User: The target is a GIY-YIG domain-containing protein from Alteromonadaceae.

Target sequence: MAQSITANAGSTHQGSINTQWYLYLIENKLGQLYTGITTEPKRRIAQHRGELKGGAKALKGKSPLVFRAVFEVANKSEASKLEYAVKKMSRLQKDNIINKGQLNELPCIKSQFDV

Starting binder: SLEEDLKIHLEDIRETENEEELLETYSEADSFFYDQKNENKKDPILFSQAKRYIKVVESVAKEKAKDFQ

Here is the predicted structure of the unmutated complex.
């Protein structure tokens, strides 16, 4: 299982119990979708935009970056599992999630992140 | 190139300072190469590269996680 390598380390510690995880889809200037997980969507997209330290170098120069979907996920383990499922989806399937505003039983809450 | 993308992502992983940052950064690298694999199913060379790089990213992230034990 490629995606579970750090979930065990995180799930056995401190802050994971109190920390809300999210799954997000970001669209770059070329219209490409990027799937990720984070505890803080506003901070994470600011990092990817180069406004804060620590953003993915692979996203440099691809601004504007915008959320197309954000989902609240029960915990880190479920976020990792869901991310794995979403990254295997076709572009059409991801577009359907965005247009429907729903992933499984999870409603899209991107409007709560003013970005 | 995918090889240059890999080097960038591995550098990001190796520069993480805690487990939370590692998970976020690993997830991004993993998602990137899964997307590349899916987008390049018709190109055997790029498809194979992306598949291999998924494993490399996982291996490097597992080794990095030991820093936070």
């Amino acid at each position: 299982m490629a995606q579970s390598i750090t979930a065990n380390a995180g799930s056995t510690h401190q802050g994971s119990i109190n920390t809300q995880w999210y799954l997000y889809l970001i669209e770059n200037k070329l219209g490409q979708l990027y799937t990720g997980i984070t505890t803080e969507p506003k901070r994470r997209i600011a990092q990817h935009r180069g406004e804060l330290k620590g953003g993915a170098k692979a996203l440099k120069g691809k601004s504007p970056l915008v959320f197309r979907a954000v989902f609240e996920v029960a915990n880190k383990s479920e976020a990792s599992k869901l991310e794995y499922a979403v990254k295997k989806m076709s572009r059409l399937q991801k577009d359907n999630i965005i247009n429907k505003g729903q992933l499984n039983e999870l409603p899209c809450i991107k409007s709560q992140f003013d970005v | 190139s995918l090889e240059e993308d890999l080097k960038i992502h591995l550098e990001d992983i190796r520069e993480t300072e805690n487990e939370e940052e590692l998970l976020e950064t690993y997830s991004e690298a993993d998602s990137f190469f899964y997307d590349q694999k899916n987008e390049n199913k018709k190109d055997p060379i790029l498809f194979s590269q992306a598949k291999r790089y998924i494993k490399v990213v996982e291996s490097v992230a597992k080794e990095k996680a030991k820093d936070f034990q």

All structures and binding changes here are computed predictions, not laboratory measurements.

Does p.Glu24Lys + p.Tyr34Thr strengthen or weaken the complex?

Advisor: It is predicted to weaken it, with no reliable docking. In the parent, here the starting binder, Glu24 forms salt bridges with target Arg43 and Arg44 and hydrogen-bonds to Thr38 and Thr39. Binder Tyr34 lies against target Tyr84, Lys87 and Lys88. Lysine probably repels the arginines, and threonine lacks the ring's broad surface, so either could be responsible. The parent stays until a variant improves on it.

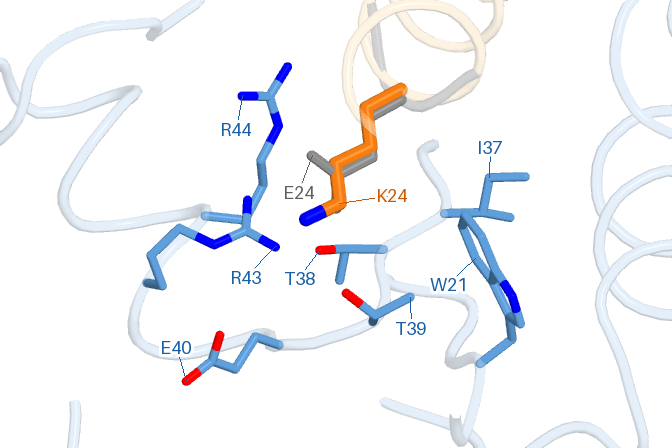
p.Glu24Lys overlaid on the parent's pose near target Arg43 and Arg44, with the old side chain gray, the new orange and the target blue. Throughout, dashed lines are the polar contacts of just the one model drawn; only those that persist from model to model count as bonds in the text.

User: If we introduced p.Ser27Gly + p.Asp30Pro + p.Asn38His, should we expect the binder to improve?

Advisor: No, expect no meaningful change. Gly27 trades contact with target Ile37 for a backbone hydrogen bond to Lys87. Pro30 gives up a salt bridge to target Lys87 but removes a negative charge near Glu83. His38 loses its hold on the target, and binder Ser31 its bond to Glu83. Gains and losses may cancel.

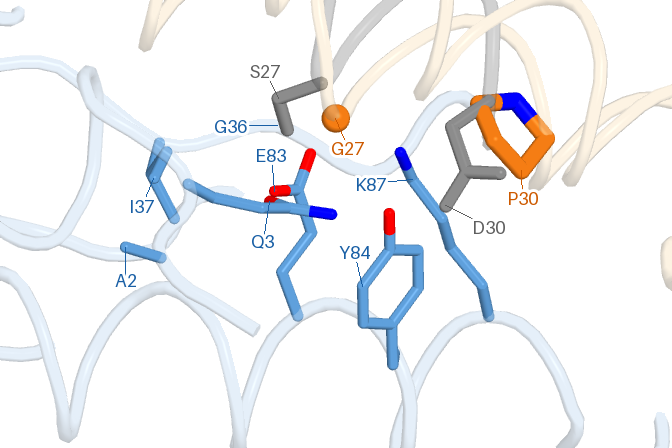
p.Ser27Gly + p.Asp30Pro with target Ile37, Glu83 and Lys87.

User: If p.Glu20Ile + p.Asp35Pro were made, would you call the result a stronger or weaker binder?

Advisor: Weaker, by prediction, and its placement is uncertain. Binder Glu20 rests against target Trp21 and Thr39, hydrogen-bonding to the latter, while Asp35 pairs with target Lys94. Isoleucine could preserve the packing, though not the bond. Proline removes the charge pair and may distort this stretch of the second helix.

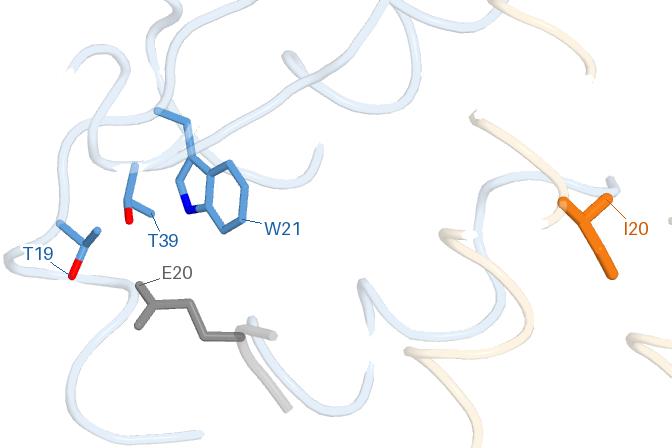
p.Glu20Ile overlaid on the parent's pose beside target Trp21 and Thr39.

User: True or false: p.His9Ile + p.Glu24His would cost the binder some of its binding.

Advisor: True, binding is predicted to drop, and no dependable pose emerges. His9, in the first helix, touches target Ala58. The likelier problem is binder position 24, where a mostly neutral histidine cannot replace the salt bridges to the target's arginines.

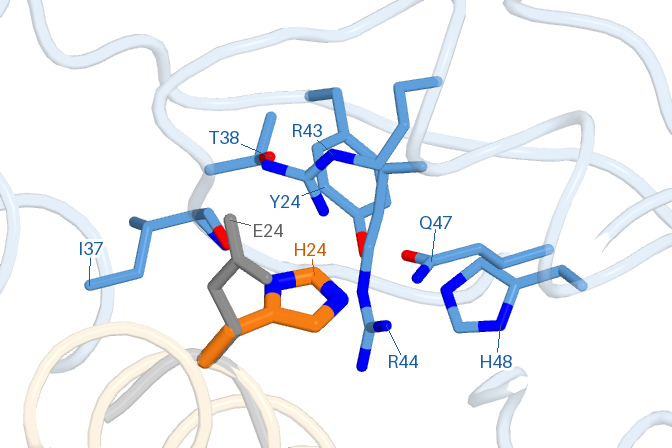
p.Glu24His overlaid on the parent's pose near target Thr38, Arg43 and Arg44.

User: Does p.Leu23Gln + p.Glu24Ser strengthen or weaken the complex?

Advisor: It weakens the modelled complex, leaving the docking unresolved. Binder Leu23 sits against target Trp21, Ile37 and Lys76, and glutamine makes that contact more polar. Ser24 is uncharged and probably too short to reproduce the glutamate's bonds.

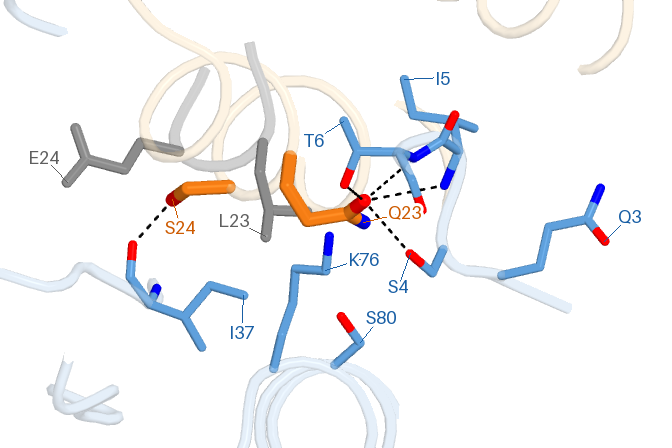
p.Leu23Gln + p.Glu24Ser with target Ile37, Lys76 and Ser80.

User: Should we expect improvement from p.Asp12Gly + p.Tyr26Leu + p.Glu58Pro?

Advisor: No, predicted binding is about the same, although the binder shifts. Asp12 engaged target Lys57 through a salt bridge and a backbone hydrogen bond, and binder Tyr26 and Glu58 touched target Ala2. None of the replacements keeps a steady contact, which suggests these interactions are dispensable in this parent.

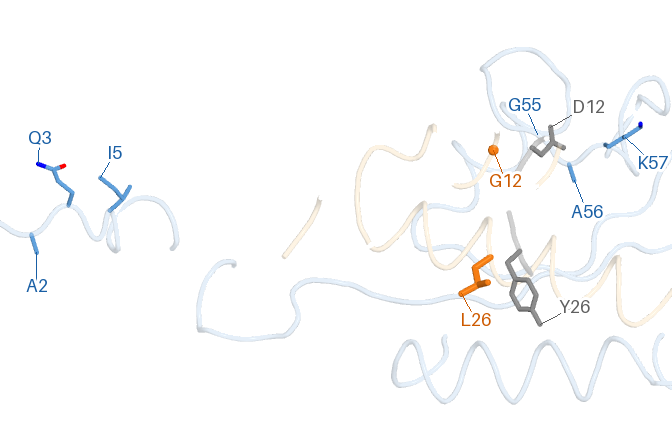
p.Asp12Gly + p.Tyr26Leu with target Ala2 and Lys57.

User: Would p.Glu19Ser + p.Glu28Asn give a stronger or weaker binder?

Advisor: A weaker one is predicted, with no trustworthy pose. Binder Glu19 only grazes target Gln14, but Glu28 pairs with target Arg44 and hydrogen-bonds to Tyr24 and His48. Asparagine has less reach and no charge, making it the more plausible cause.

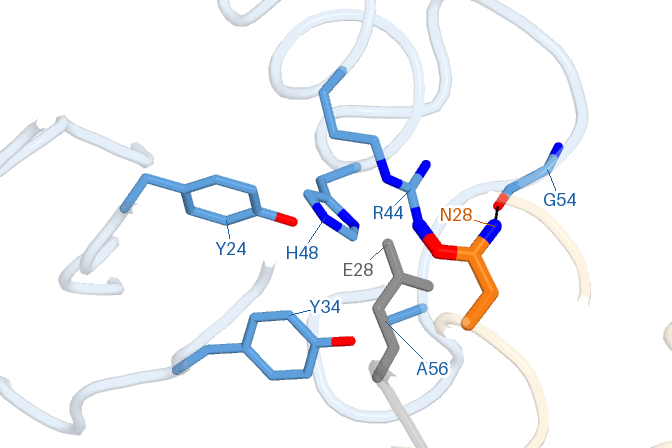
p.Glu28Asn with target Tyr24, Arg44 and His48.

User: True or false: p.Glu15Tyr + p.Tyr26Gly + p.Ala29Ser would cost some binding.

Advisor: True in the prediction, which cannot settle on a placement. The binder gives up Glu15's salt bridge to target Lys57 and Tyr26's contact with Ala2; Ala29 has no steady partner. Leucine was tolerated at 26, so glycine and serine may instead be weakening the helix itself.

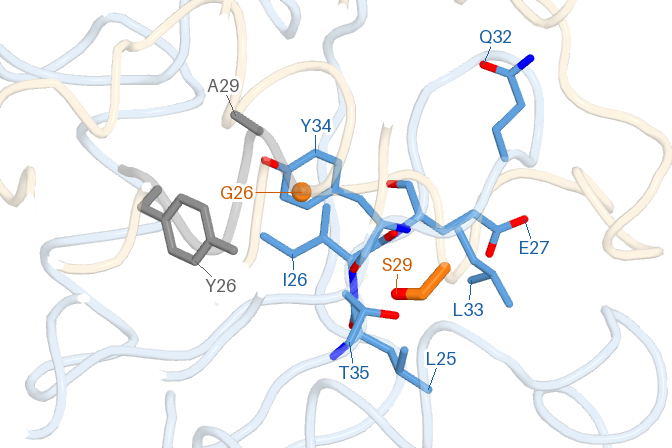
p.Tyr26Gly + p.Ala29Ser overlaid on the parent's pose, with target Leu33, Tyr34 and Thr35.

User: Does p.His9Arg + p.Phe68Ser strengthen or weaken the complex?

Advisor: The prediction is a weaker complex of uncertain geometry. Binder His9 merely rests against target Ala58, and Phe68, in the third helix, has no steady target contact. These contacts do not explain the decline.

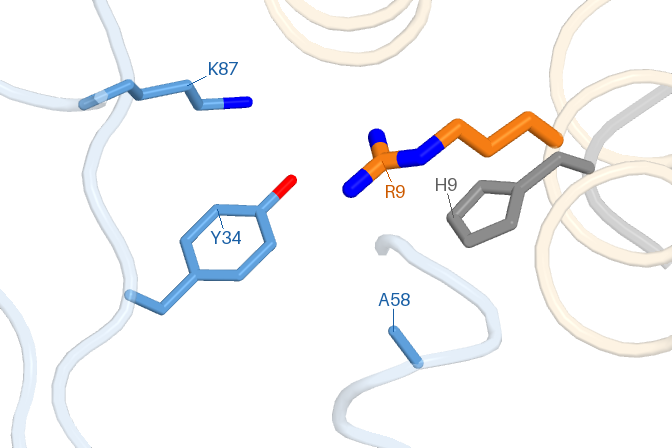
p.His9Arg with target Tyr34, Ala58 and Lys87.

User: If we introduced p.Glu20Ile + p.Asp30Ser + p.Asn38Glu, should we expect improvement?

Advisor: Yes, a large improvement is expected, and this becomes the parent. Ile20 keeps the contact with target Trp21 and Thr39, using a nonpolar side chain suited to an aromatic ring. Ser30 hydrogen-bonds to target Lys87 without placing a negative charge beside Glu83. Glu38 loses the bond to the Lys87 backbone and just brushes target Ser90. As the pose adjusts, binder Asp12 gains contact with Ala56, while Leu23 leaves Ile37 and Ser31 loses its bond to Glu83.

No single mutation can take the credit, but Ile20's success here points toward Pro35 as the problem in their earlier pairing.

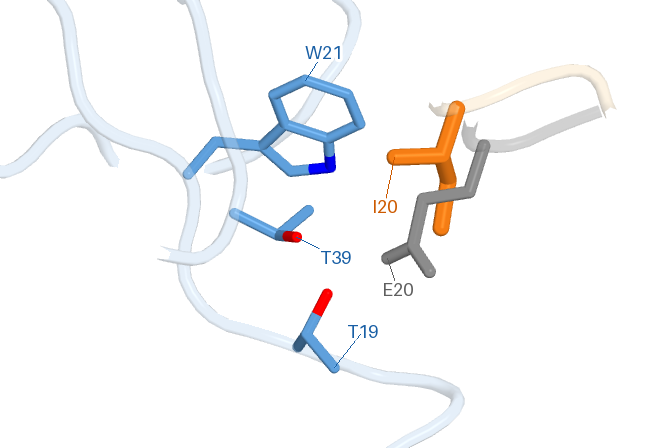
p.Glu20Ile with target Thr19, Trp21 and Thr39.

User: Would p.Glu19Gln + p.Tyr34Asp make a stronger or weaker binder?

Advisor: Much weaker, as predicted, with no reliable docking. In the new parent, Glu19 forms a salt bridge with target Lys76, which glutamine cannot do. Binder Tyr34 lies along target Lys87 and Lys88. Aspartate complements their charge, but these lysines may need a ring against their hydrocarbon stems.

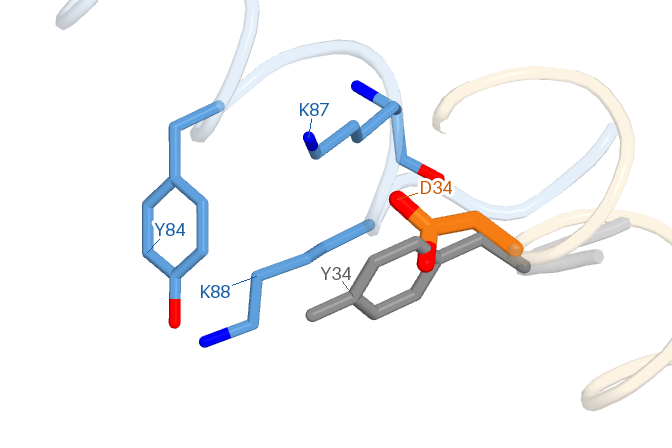
p.Tyr34Asp overlaid on the parent's pose near target Tyr84, Lys87 and Lys88.

User: True or false: p.Asp12Pro + p.Leu23Gln + p.Glu28Asp would cost some binding.

Advisor: True, a loss is predicted. Pro12 lets go of target Ala56, Lys57 and Ala58, and as the binder shifts, its Glu11 and Glu15 also leave Lys57. Gln23 stays against target Trp21 and Lys76 and adds hydrogen bonds to Ile5 and Ser80. Asp28 keeps the Arg44 salt bridge but bonds to target Tyr34 in place of Tyr24 and His48. The new contacts apparently do not make up for those lost.

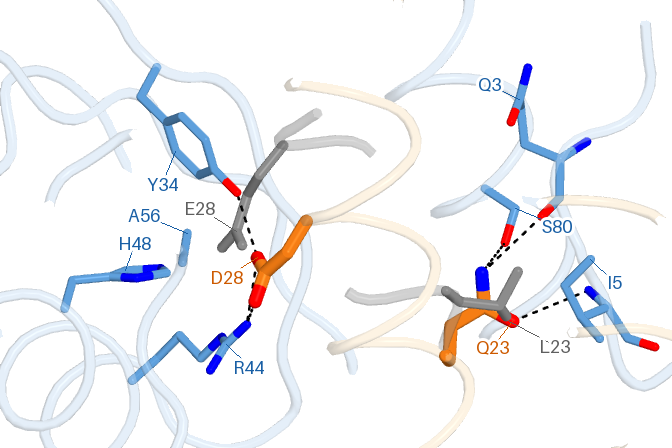
p.Leu23Gln + p.Glu28Asp with target Ile5, Tyr34, Arg44 and Ser80.

User: Does p.Ser30Gln + p.Ser31Arg strengthen or weaken the complex?

Advisor: It is predicted to weaken it greatly. Gln30 loses the serine's hydrogen bond to target Lys87. Arg31 keeps the bond to the target's Thr35 backbone and spreads onto Tyr34 and Lys87. Extra contact need not help: the arginine may crowd the site and brings positive charge next to a lysine.

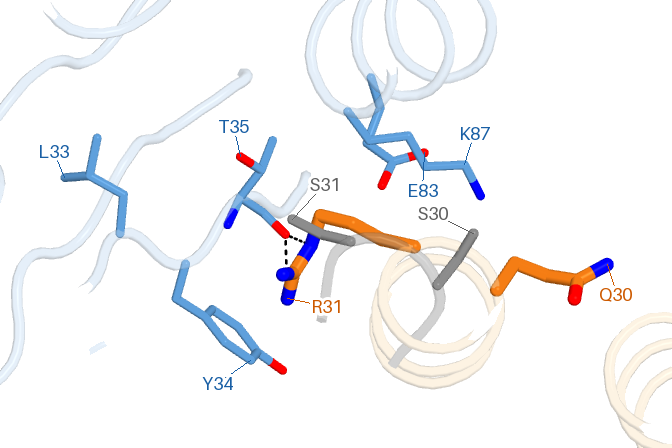
p.Ser30Gln + p.Ser31Arg with target Tyr34, Thr35 and Lys87.

User: Should we expect p.Glu15Arg + p.Glu24Lys + p.Glu28Asp to improve the binder?

Advisor: No, expect a steep decline and an unresolved pose. Binder Glu15 pairs with target Lys57, and Glu24 with Arg43 and Arg44, so reversing their charges probably turns attraction into repulsion. Asp28 stays acidic but has less reach toward target Tyr24 and His48.

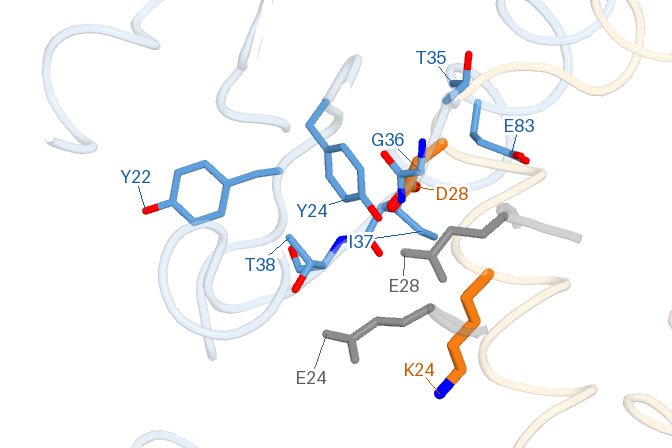
p.Glu24Lys + p.Glu28Asp overlaid on the parent's pose, with target Tyr24, Ile37 and Thr38.

User: If p.Glu15Leu + p.Glu24Tyr were made, would the binder be stronger or weaker?

Advisor: Far weaker in the model, which cannot place it with confidence. Neither replacement is positive, but neither can form the salt bridges to target Lys57, Arg43 or Arg44. Avoiding repulsion seems insufficient; binder position 24 appears to need the acid itself.

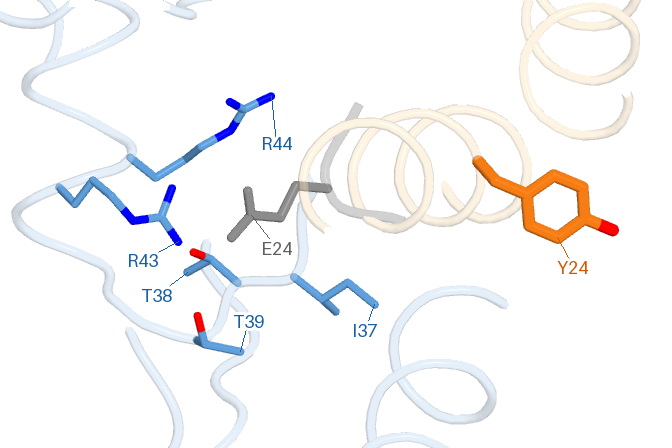
p.Glu24Tyr overlaid on the parent's pose near target Thr38, Arg43 and Arg44.

User: True or false: p.Ile20Thr + p.Glu28Ser would cost some binding.

Advisor: True, and the predicted loss is large. Thr20 still meets target Trp21 and Thr39, with less nonpolar surface. Ser28 reduces the Arg44 salt bridge to a hydrogen bond and loses target Tyr24 and His48. The binder also shifts, loosening its first helix's hold on Ala56 and Lys57. Preserving partners evidently does not guarantee equally good interactions.

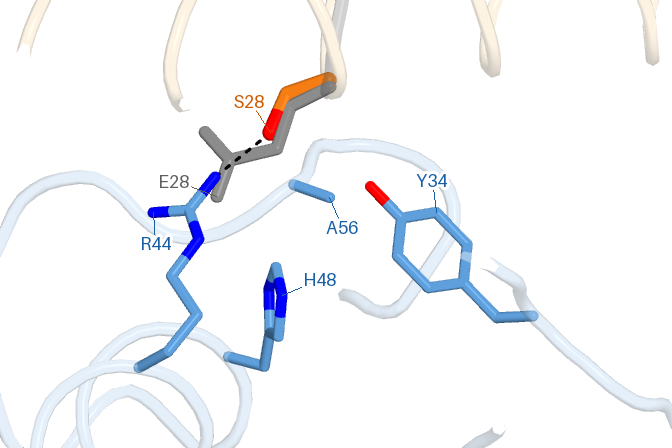
p.Glu28Ser with target Arg44, His48 and Ala56, the parent overlaid on the new pose.

User: Does p.Ile8Leu + p.Leu23Ile strengthen or weaken the complex?

Advisor: It is predicted to strengthen it, and the variant becomes the parent. Ile23 keeps target Trp21 and Lys76 and restores contact with Ile37, perhaps because its branching fits that patch better. Leu8 only skims target Lys57, whereas isoleucine lay against Lys57 and Ala58. In the shifted pose, binder His9 meets Lys57, Glu19 settles against Lys76 and Glu24 gains a backbone hydrogen bond with Arg44, while Glu11 and Asp12 lose some contacts. Either mutation could drive the gain.

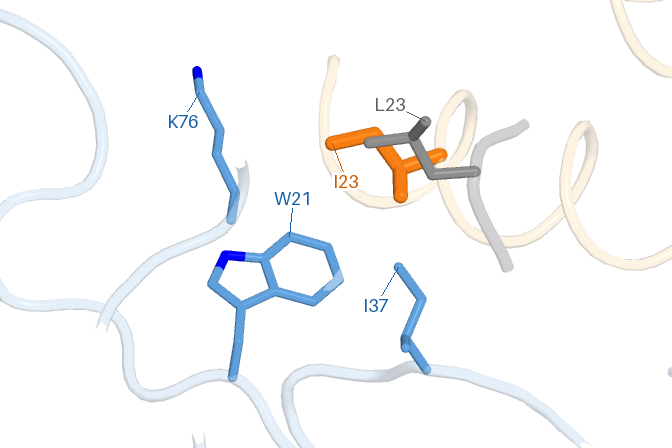
p.Leu23Ile with target Trp21, Ile37 and Lys76.

User: If we introduced p.Glu19Lys + p.Glu24Met + p.Glu28Ile, should we expect improvement?

Advisor: No, expect a sharp decline, with no dependable placement. Lys19 would face the like-charged target Lys76. Met24 and Ile28 offer bulk but cannot form the glutamates' salt bridges to the target's arginines.

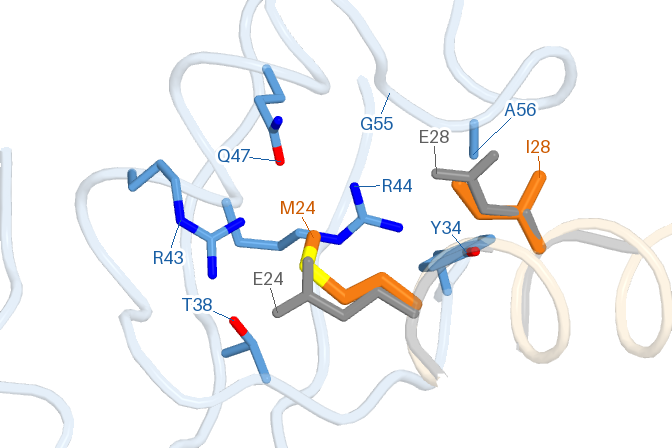
p.Glu24Met + p.Glu28Ile overlaid on the parent's pose near target Arg43 and Arg44.

User: Which design comes out best, and what does this target want?

Advisor: The best carries p.Ile8Leu + p.Glu20Ile + p.Leu23Ile + p.Asp30Ser + p.Asn38Glu. It is predicted to bind far better than the start, with a confidently modelled interface.

Its sequence: SLEEDLKLHLEDIRETENEIELIETYSEASSFFYDQKEENKKDPILFSQAKRYIKVVESVAKEKAKDFQ

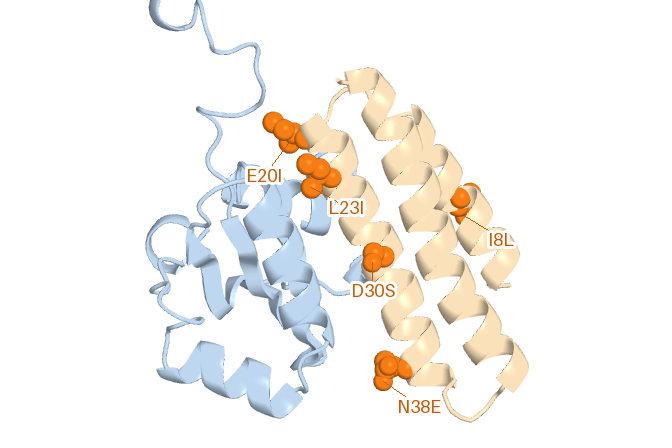
The final complex, target pale blue and binder pale orange, with side chains changed from the start as orange spheres.

The predictions favor an interface carried by the binder's second helix. Keep Glu24 against target Thr38, Arg43 and Arg44, and Glu28 against Arg44. Every variant replacing either fared worse, even with aspartate at 28, although each also carried other mutations.

Beside these acids, the predictions favor nonpolar side chains: Ile20 against target Trp21 and Thr39, and Ile23 against Trp21, Ile37 and Lys76. Binder Glu19 complements target Lys76, Ser27 hydrogen-bonds with Glu83 and Lys87, and the Tyr34 ring covers Lys87 and Lys88. Small serines appear to suit binder positions 30 and 31. In the first helix, His9 and Asp12 engage target Lys57, though Asp12 seemed dispensable early on.

Avoid positive charges facing the target's arginines and lysines, neutral or shorter replacements for the central glutamates, loss of the ring at binder position 34, and bulky side chains at 30 and 31 together.